A binder for this site on the glutathione-dependent peroxiredoxin of a Gammaproteobacteria bacterium faced a mixed chemical problem: prolines, methionines and phenylalanines lay among acidic side chains and exposed loop backbone. All structures and binding changes were computed rather than measured, the changes reflecting how a structure prediction model rated each variant's interface.

Target sequence: MKIECEKTMPEGTFTIMTESGPDQISTDELFKNKTVVLVCVPGAYTPTCSVHHLPGYIESTEQFFSKGVNTIAFMAVNDIFVMNAWGNDQGAGDKVMMLADGNGEYVEKLGLEMDARNFGMGTRGQRFAIVIKNGIVKHIAVEEPGEFNVTKATSILESI

Starting minibinder, 83 residues: GEFNSLEDLLEFFEYLLRESDNPELREYLERKIRSIKEYLEEFEEEGWEGEIYKMDIAFLIMMFIIGLQRKMEKIEEEEKERQ

The predicted pose of the binder on its target:
């Protein structure tokens, strides 16, 4: 079933990188009592993601935080080593949390997966951005493949 | 790959639009054609060249093809459900 406004985000986990190595963060830890902007991309290091999408959120961090967002998180169907390296290369630091959905399990629970097997990318996430308040979806934007407009940081800022 | 430029992709989508009678697919194709033309104008205006821009174009083409395949599969499934 596809996630939509006013629904509760499904329960699950992501992999994160810590000083002690890979670890998990639950949806309860991520979403409970917080306002979160969760962004999904088809893959770390893909051109649009690296040139425009993630940098746009990093540049807009202060605007998001001033509007009450506690966490900006980027997820993709990649392992945590790739997600961590990508975040470091882009300077995500404390501004954007990098989440690995390495088996695509969470994106499938959202109903927002995308079949990219014909291009050697397996099953991936669609490009989307969700504004979540205390685990409840308040805004959801999903790009049609090839588009890049409704998930931009500037577009999501307008929705808060 | 099978499409080496956005111009090639545009020609293909325009061909599909001319051949399609399905109103939902026609509307989808018209939107994608507009998007591809906007990308072409942006790249021409900014003078995008070089290896990095070729990789960006290749990824964009992949995404447009994925989107088209998903749309056509959805339409086909909807037609089967009505039968």
């Amino acid at each position: 079933m596809k996630i939509e406004c006013e629904k509760t985000m499904p329960e699950g986990t992501f992999t994160i990188m810590t000083e002690s190595g890979p670890d998990q963060i639950s949806t309860d830890e991520l979403f409970k009592n917080k306002t979160v902007v969760l962004v999904c991309v088809p893959g770390a290091y893909t051109p649009t993601c690296s040139v425009h999408h993630l940098p746009g959120y990093i540049e807009s961090t202060e605007q998001f935080f001033s509007k009450g967002v506690n966490t900006i998180a980027f997820m993709a169907v990649n392992d945590i080593f790739v997600m961590n390296a990508w975040g470091n290369d882009q300077g995500a630091g404390d501004k954007v949390m990098m989440l690995a959905d390495g088996n695509g399990e969470y994106v499938e629970k959202l109903g927002l997966e995308m079949d990219a097997r014909n291009f050697g990318m397996g099953t991936r996430g669609q490009r989307f951005a969700i504004v979540i308040k205390n685990g409840i979806v308040k805004h959801i934007a999903v790009e049609e493949p090839g588009e890049f407009n409704v998930t931009k940081a500037t577009s999501i800022l307008e929705s808060i | 790959g099978e499409f080496n430029s956005l111009e090639d992709l545009l020609e293909f989508f325009e061909y599909l639009l001319r051949e399609s009678d399905n109103p939902e697919l026609r509307e989808y194709l018209e939107r994608k054609i507009r998007s591809i033309k906007e990308y072409l104008e942006e790249f021409e205006e900014e003078g995008w060249e070089g290896e990095i821009y070729k990789m960006d174009i290749a990824f964009l083409i992949m995404m447009f093809i994925i989107g088209l395949q998903r749309k056509m599969e959805k339409i086909e499934e909807e037609e089967k459900e009505r039968q």

At the start, binder helix 2 directed R31, K32, S35 and Y39 at the target's E144 to E147 loop. Helix 3 lay across a surface that included target P42, P47, M114 and F119. Each trial made two swaps in the running best, initially this design.

Trial 1 swapped Y to R at position 15 and D to E at position 56. Predicted affinity rose, and both swaps were kept. Position 15, in helix 1, had no steady target contact in either form, while both acids at position 56, in helix 3, rested against target P47. The contacts did not explain the gain.

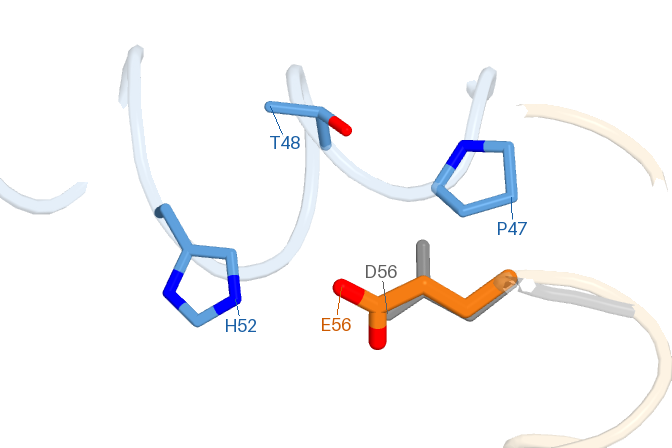
D to E at position 56, with the old side chain gray, the new one orange and target P47, T48 and H52 blue. In every panel, a dashed line is a polar contact in that particular model; some don't hold up in repeat predictions, and the text doesn't count them.

Trial 2 changed K to N at position 32 and R to Y at position 70. Predicted binding was weaker, and the running best stood. The short, neutral N32 lost the salt bridges to target E144 and E147, and Y70 lost arginine's hydrogen bond to the target E113 backbone. These losses may have outweighed a new hydrogen bond from binder Q69 to target N118.

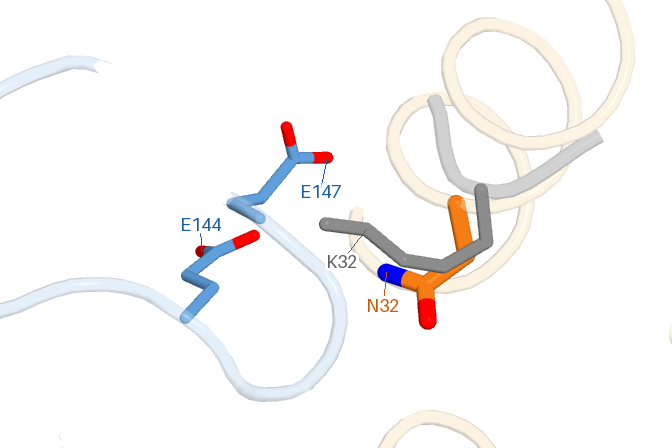
K to N at position 32, with target E144 and E147.

In trial 3, R to L at position 31 and M to K at position 62 gave a large predicted loss and were discarded. R31 had formed a salt bridge with target E144, and M62 had lain against target F119 and M121. The variant could not be placed reliably, so removing an ion pair and putting charge on a nonpolar patch were only possible causes.

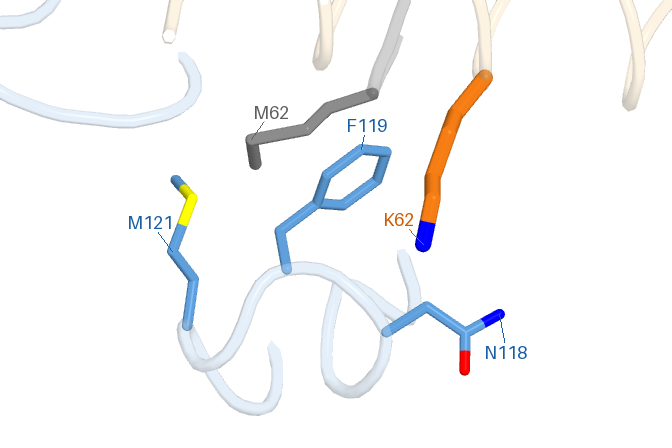
M to K at position 62, with target N118, F119 and M121.

Trial 4 swapped F to L at position 59 and M to F at position 62. Predicted affinity fell, and neither was kept. The binder shifted: F59 had covered target P42, T46 and P47, whereas L59 joined F62 against target F119. Binder M63, I65 and I66 also lost packing, suggesting that shape mattered here as well as hydrophobicity.

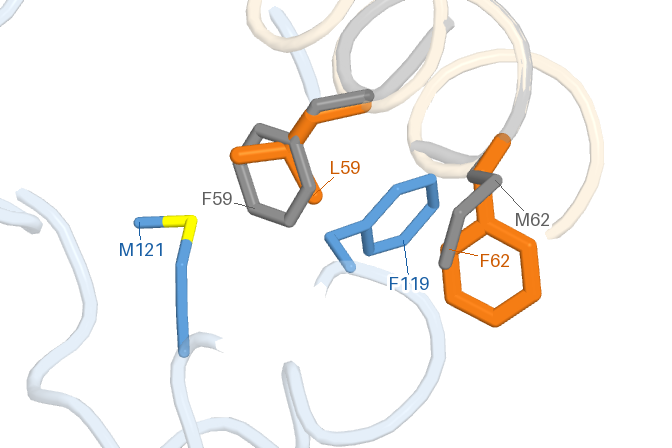
F to L at position 59 and M to F at position 62, with target F119 and M121 and the old binder overlaid on the new pose.

Trial 5 changed W to A at position 48 and I to Y at position 52. The pair gave a predicted gain and entered the running best. Binder loop position 48 made no lasting target contact before or after. In helix 3, the larger Y52 reached target V51, which isoleucine had not, although its contribution was not isolated.

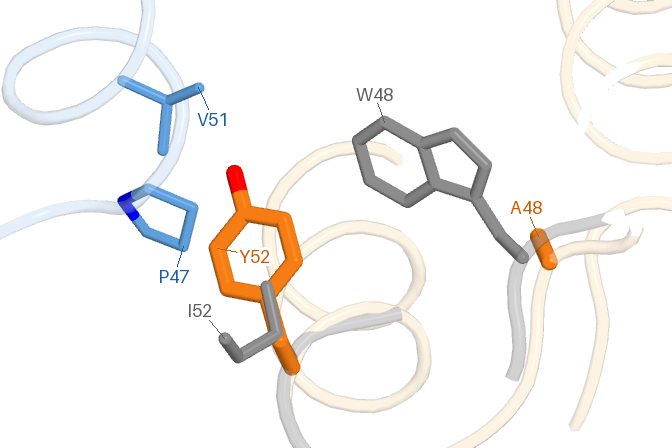
I to Y at position 52 and W to A at position 48, with target P47 and V51.

In trial 6, Y to H at position 28 and I to E at position 66 were predicted to diminish binding greatly and were dropped. I66 had nestled against target M114, A116 and F119, but E66 only grazed F119, and the binder shifted and lost other packing. H28 gave up a faint contact with target E144. A carboxylate on that nonpolar patch seemed the likelier cause, since burying charge is costly.

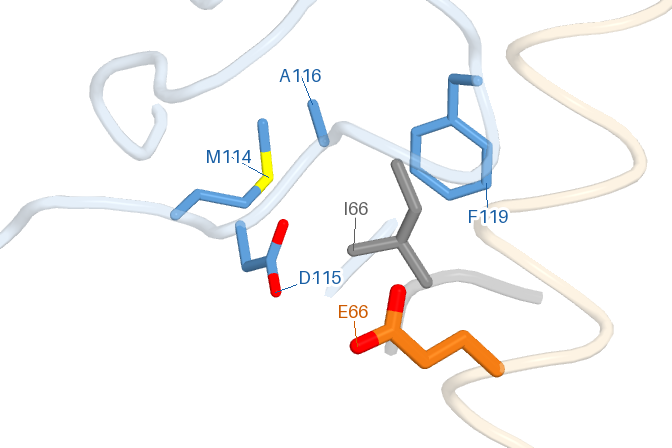
I to E at position 66, with target M114, D115, A116 and F119.

Trial 7 swapped M to K at position 63 and I to F at position 66. Predicted binding was far weaker, leaving the running best unchanged. M63 had fitted among target P42, M114 and P145, with I66 also against M114. Added charge or bulk might have disrupted this fit, but no dependable binding geometry emerged to show how.

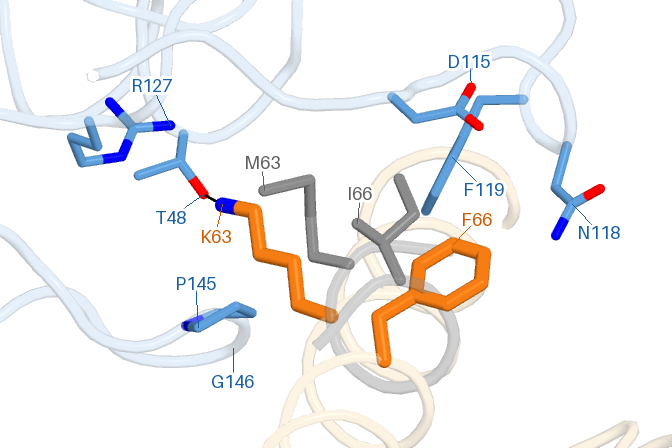
M to K at position 63 and I to F at position 66, with target F119, R127 and P145.

Trial 8 changed I to L at position 65 and R to M at position 70. Predicted affinity was higher, and both were carried forward. L65 preserved the packing against target F119. M70 traded the backbone hydrogen bond for light contacts with target E113, M114, Q126 and P145. Binder Q69 gained a hydrogen bond to target N118, which may have helped, although it had also appeared in trial 2.

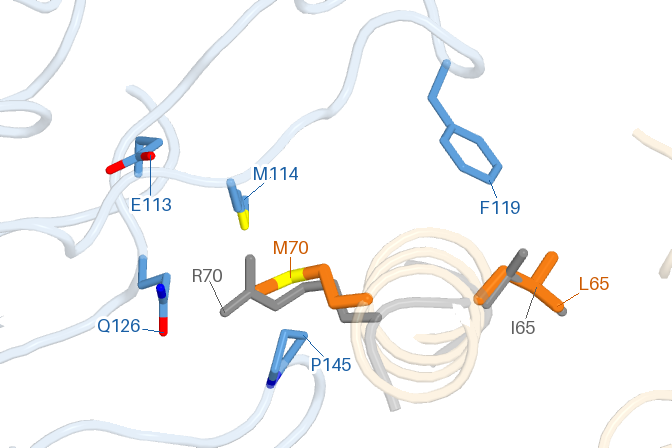
R to M at position 70 and I to L at position 65, with target E113, M114, F119, Q126 and P145.

In trial 9, Y to I at position 28 and M to I at position 63 brought a large predicted loss and were rejected. Y28 had only brushed target E144, whereas M63 had been well packed. Branched isoleucine perhaps could not follow flexible methionine between target P42, M114 and P145, but the modelled complex was too uncertain to tell.

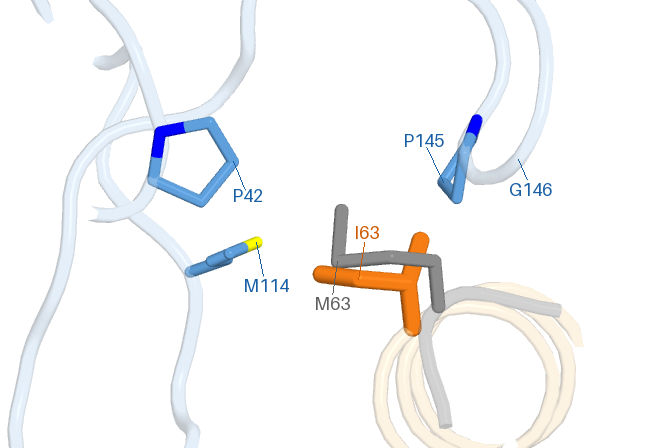
M to I at position 63, with target P42, M114, P145 and G146.

Trial 10 swapped K to R at position 32 and M to I at position 55. Predicted affinity was essentially unchanged, so neither was adopted. R32 kept the salt bridge to target E147 and exchanged that to E144 for a hydrogen bond to the P145 backbone, suggesting that either cation suited this loop. Both residues at position 55 merely skimmed target P47.

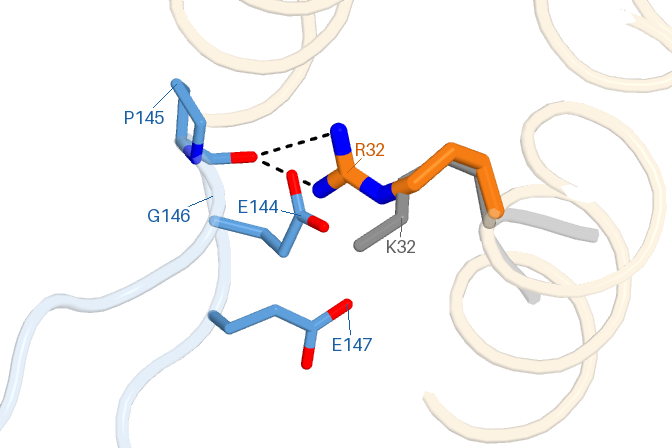
K to R at position 32, with target E144, P145, G146 and E147.

Trial 11 changed E to A at position 56 and L to V at position 65. Predicted binding held about level, and the running best stood. The smaller side chains still met target P47 and F119, respectively, although binder Q69 lost its hydrogen bond to target N118. Neither that bond nor the acid at position 56 appeared essential.

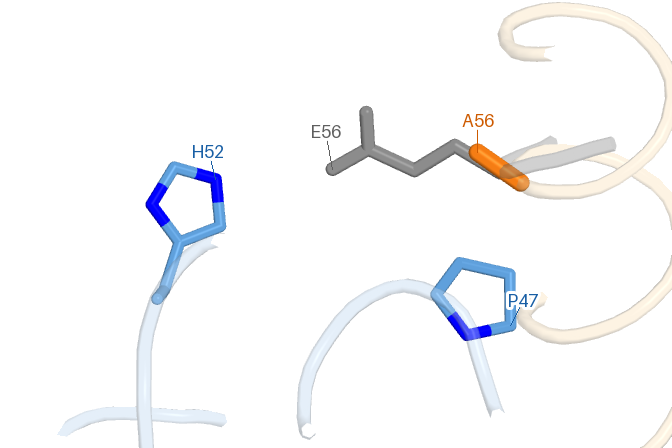
E to A at position 56, with target P47 and H52.

In trial 12, R to Y at position 31 and F to N at position 59 were predicted to diminish binding and were set aside. Y31 lay against target E144 and E147 without a salt bridge. The small, polar N59 retained target P47 but lost P42 and T46, and binder F64 left target G146. New hydrogen bonds from binder Y28 and K32 apparently did not compensate.

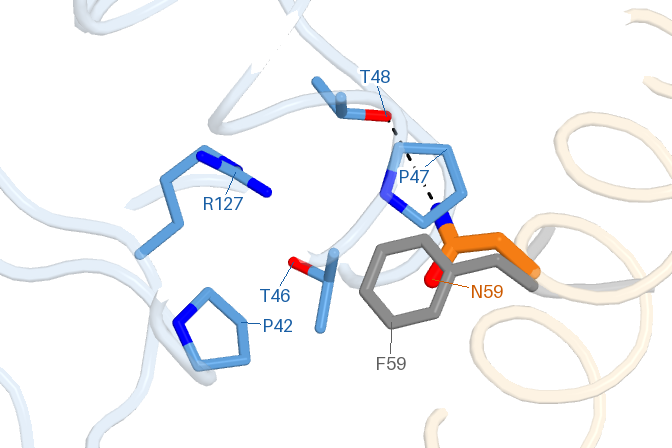
F to N at position 59, with target P42, T46, P47, T48 and R127.

Trial 13 swapped K to A at position 32 and L to W at position 60. Predicted affinity fell sharply, and both were discarded. W60 pressed against target T48 and G146, where leucine had only grazed G146. Binder R31 gained a salt bridge to target E147, but K32's salt bridges and S35's hydrogen bond disappeared, and binder E73 approached the like-charged target D115. Lost polar pairing, crowding or repulsion could each have contributed.

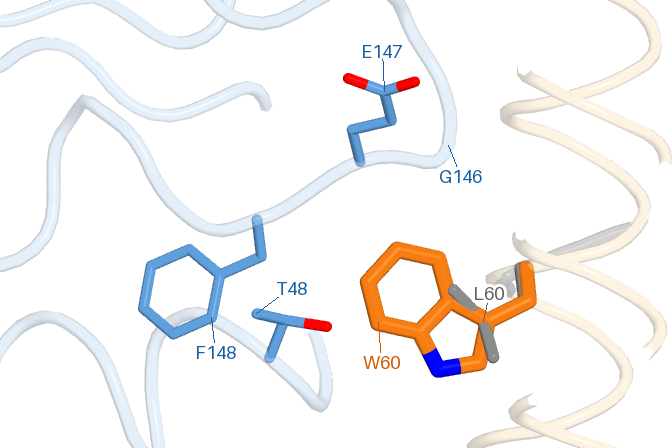
L to W at position 60, with target T48, G146, E147 and F148.

Trial 14 changed L to Y at position 65 and M to H at position 70. Predicted affinity was lower, and neither was retained. Y65 still met target F119, and H70 settled against target M114 in place of methionine's scattered light contacts. The contacts offered no clear reason for the loss.

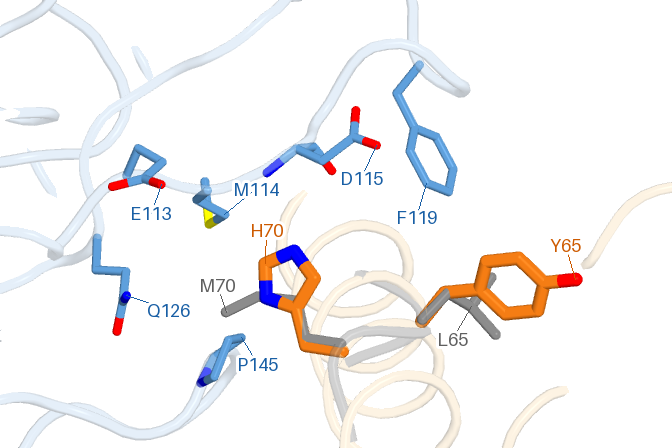
M to H at position 70 and L to Y at position 65, with target E113, M114 and F119.

In trial 15, D to E at position 21 and Y to E at position 52 left predicted binding much the same and were not adopted. Binder loop position 21 remained without steady target contact. E52 lost tyrosine's packing against target V51, suggesting that this contact was dispensable and might not explain the gain in trial 5.

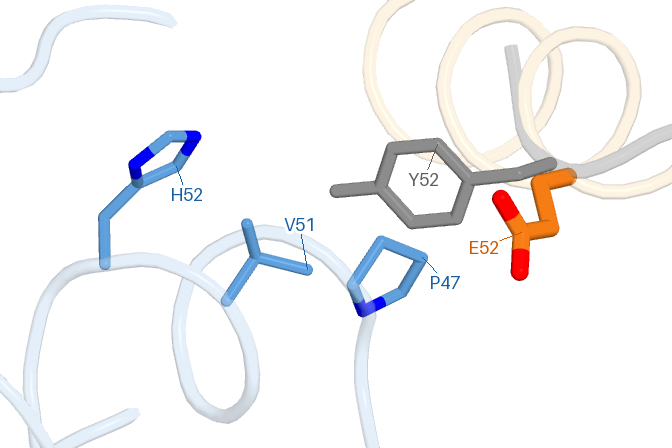
Y to E at position 52, with target P47, V51 and H52.

Trial 16 swapped Y to R at position 52 and M to R at position 63. Predicted binding was much weaker, and the running best stood. R52 only brushed target V51. R63 hydrogen-bonded to target T48 and lay against P145 and G146, but left P42 and M114 and brought its charge near target R127. Given the earlier tolerance at position 52, R63 was the likelier cause.

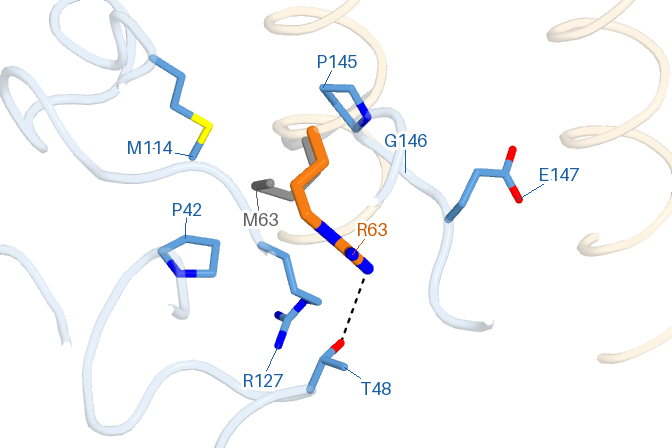
M to R at position 63, with target P42, T48, M114, R127 and P145.

Trial 17 changed Y to F at position 28 and Y to W at position 52. Predicted affinity hardly moved, and neither was kept. F28 lost the faint contact with target E144, while W52 covered target P47 as well as V51. Extra aromatic surface there seemed to add little.

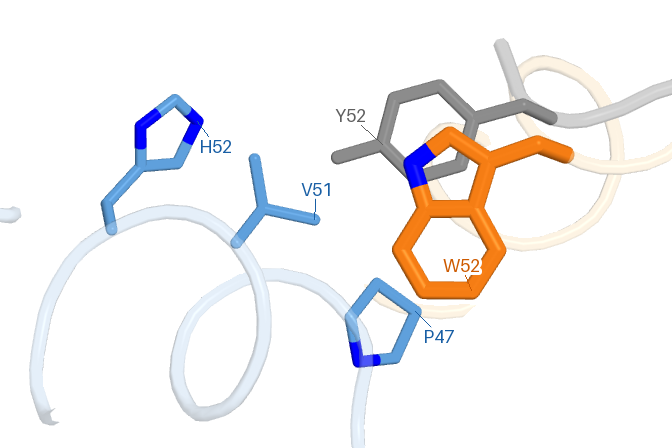
Y to W at position 52, with target P47, V51 and H52.

The overall best was the design from trial 8, carrying R15, A48, Y52, E56, L65 and M70. Its interface was modelled with confidence, and its predicted binding was far stronger than at the start.

Final sequence: GEFNSLEDLLEFFERLLRESDNPELREYLERKIRSIKEYLEEFEEEGAEGEYYKMEIAFLIMMFLIGLQMKMEKIEEEEKERQ

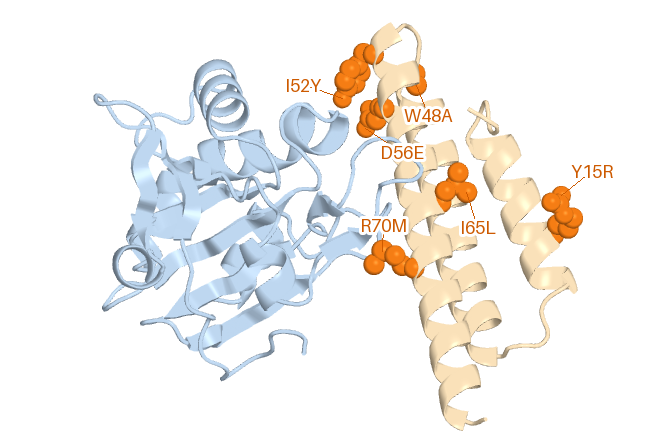
The final complex, with the target pale blue, the binder pale orange and side chains that differ from the start as orange spheres.

The predictions favored a closely fitted nonpolar face on binder helix 3: aromatic F59 on target P42, T46 and P47, flexible M62 on target F119 and M121, unbranched M63 among target P42, M114 and P145, and aliphatic I66 on target M114, A116 and F119. Alongside it, they favored cations at binder positions 31 and 32 facing target E144 and E147, with binder S35 and Y39 hydrogen-bonding to the same loop. Binder positions 52 and 56 tolerated varied chemistry, and leucine or valine served at position 65 alongside M70. Because swaps came in pairs, these individual preferences remained inferences. The changes to avoid were charge or altered shape at positions 59, 62, 63 and 66, loss of either helix 2 cation, and possibly bulk at position 60.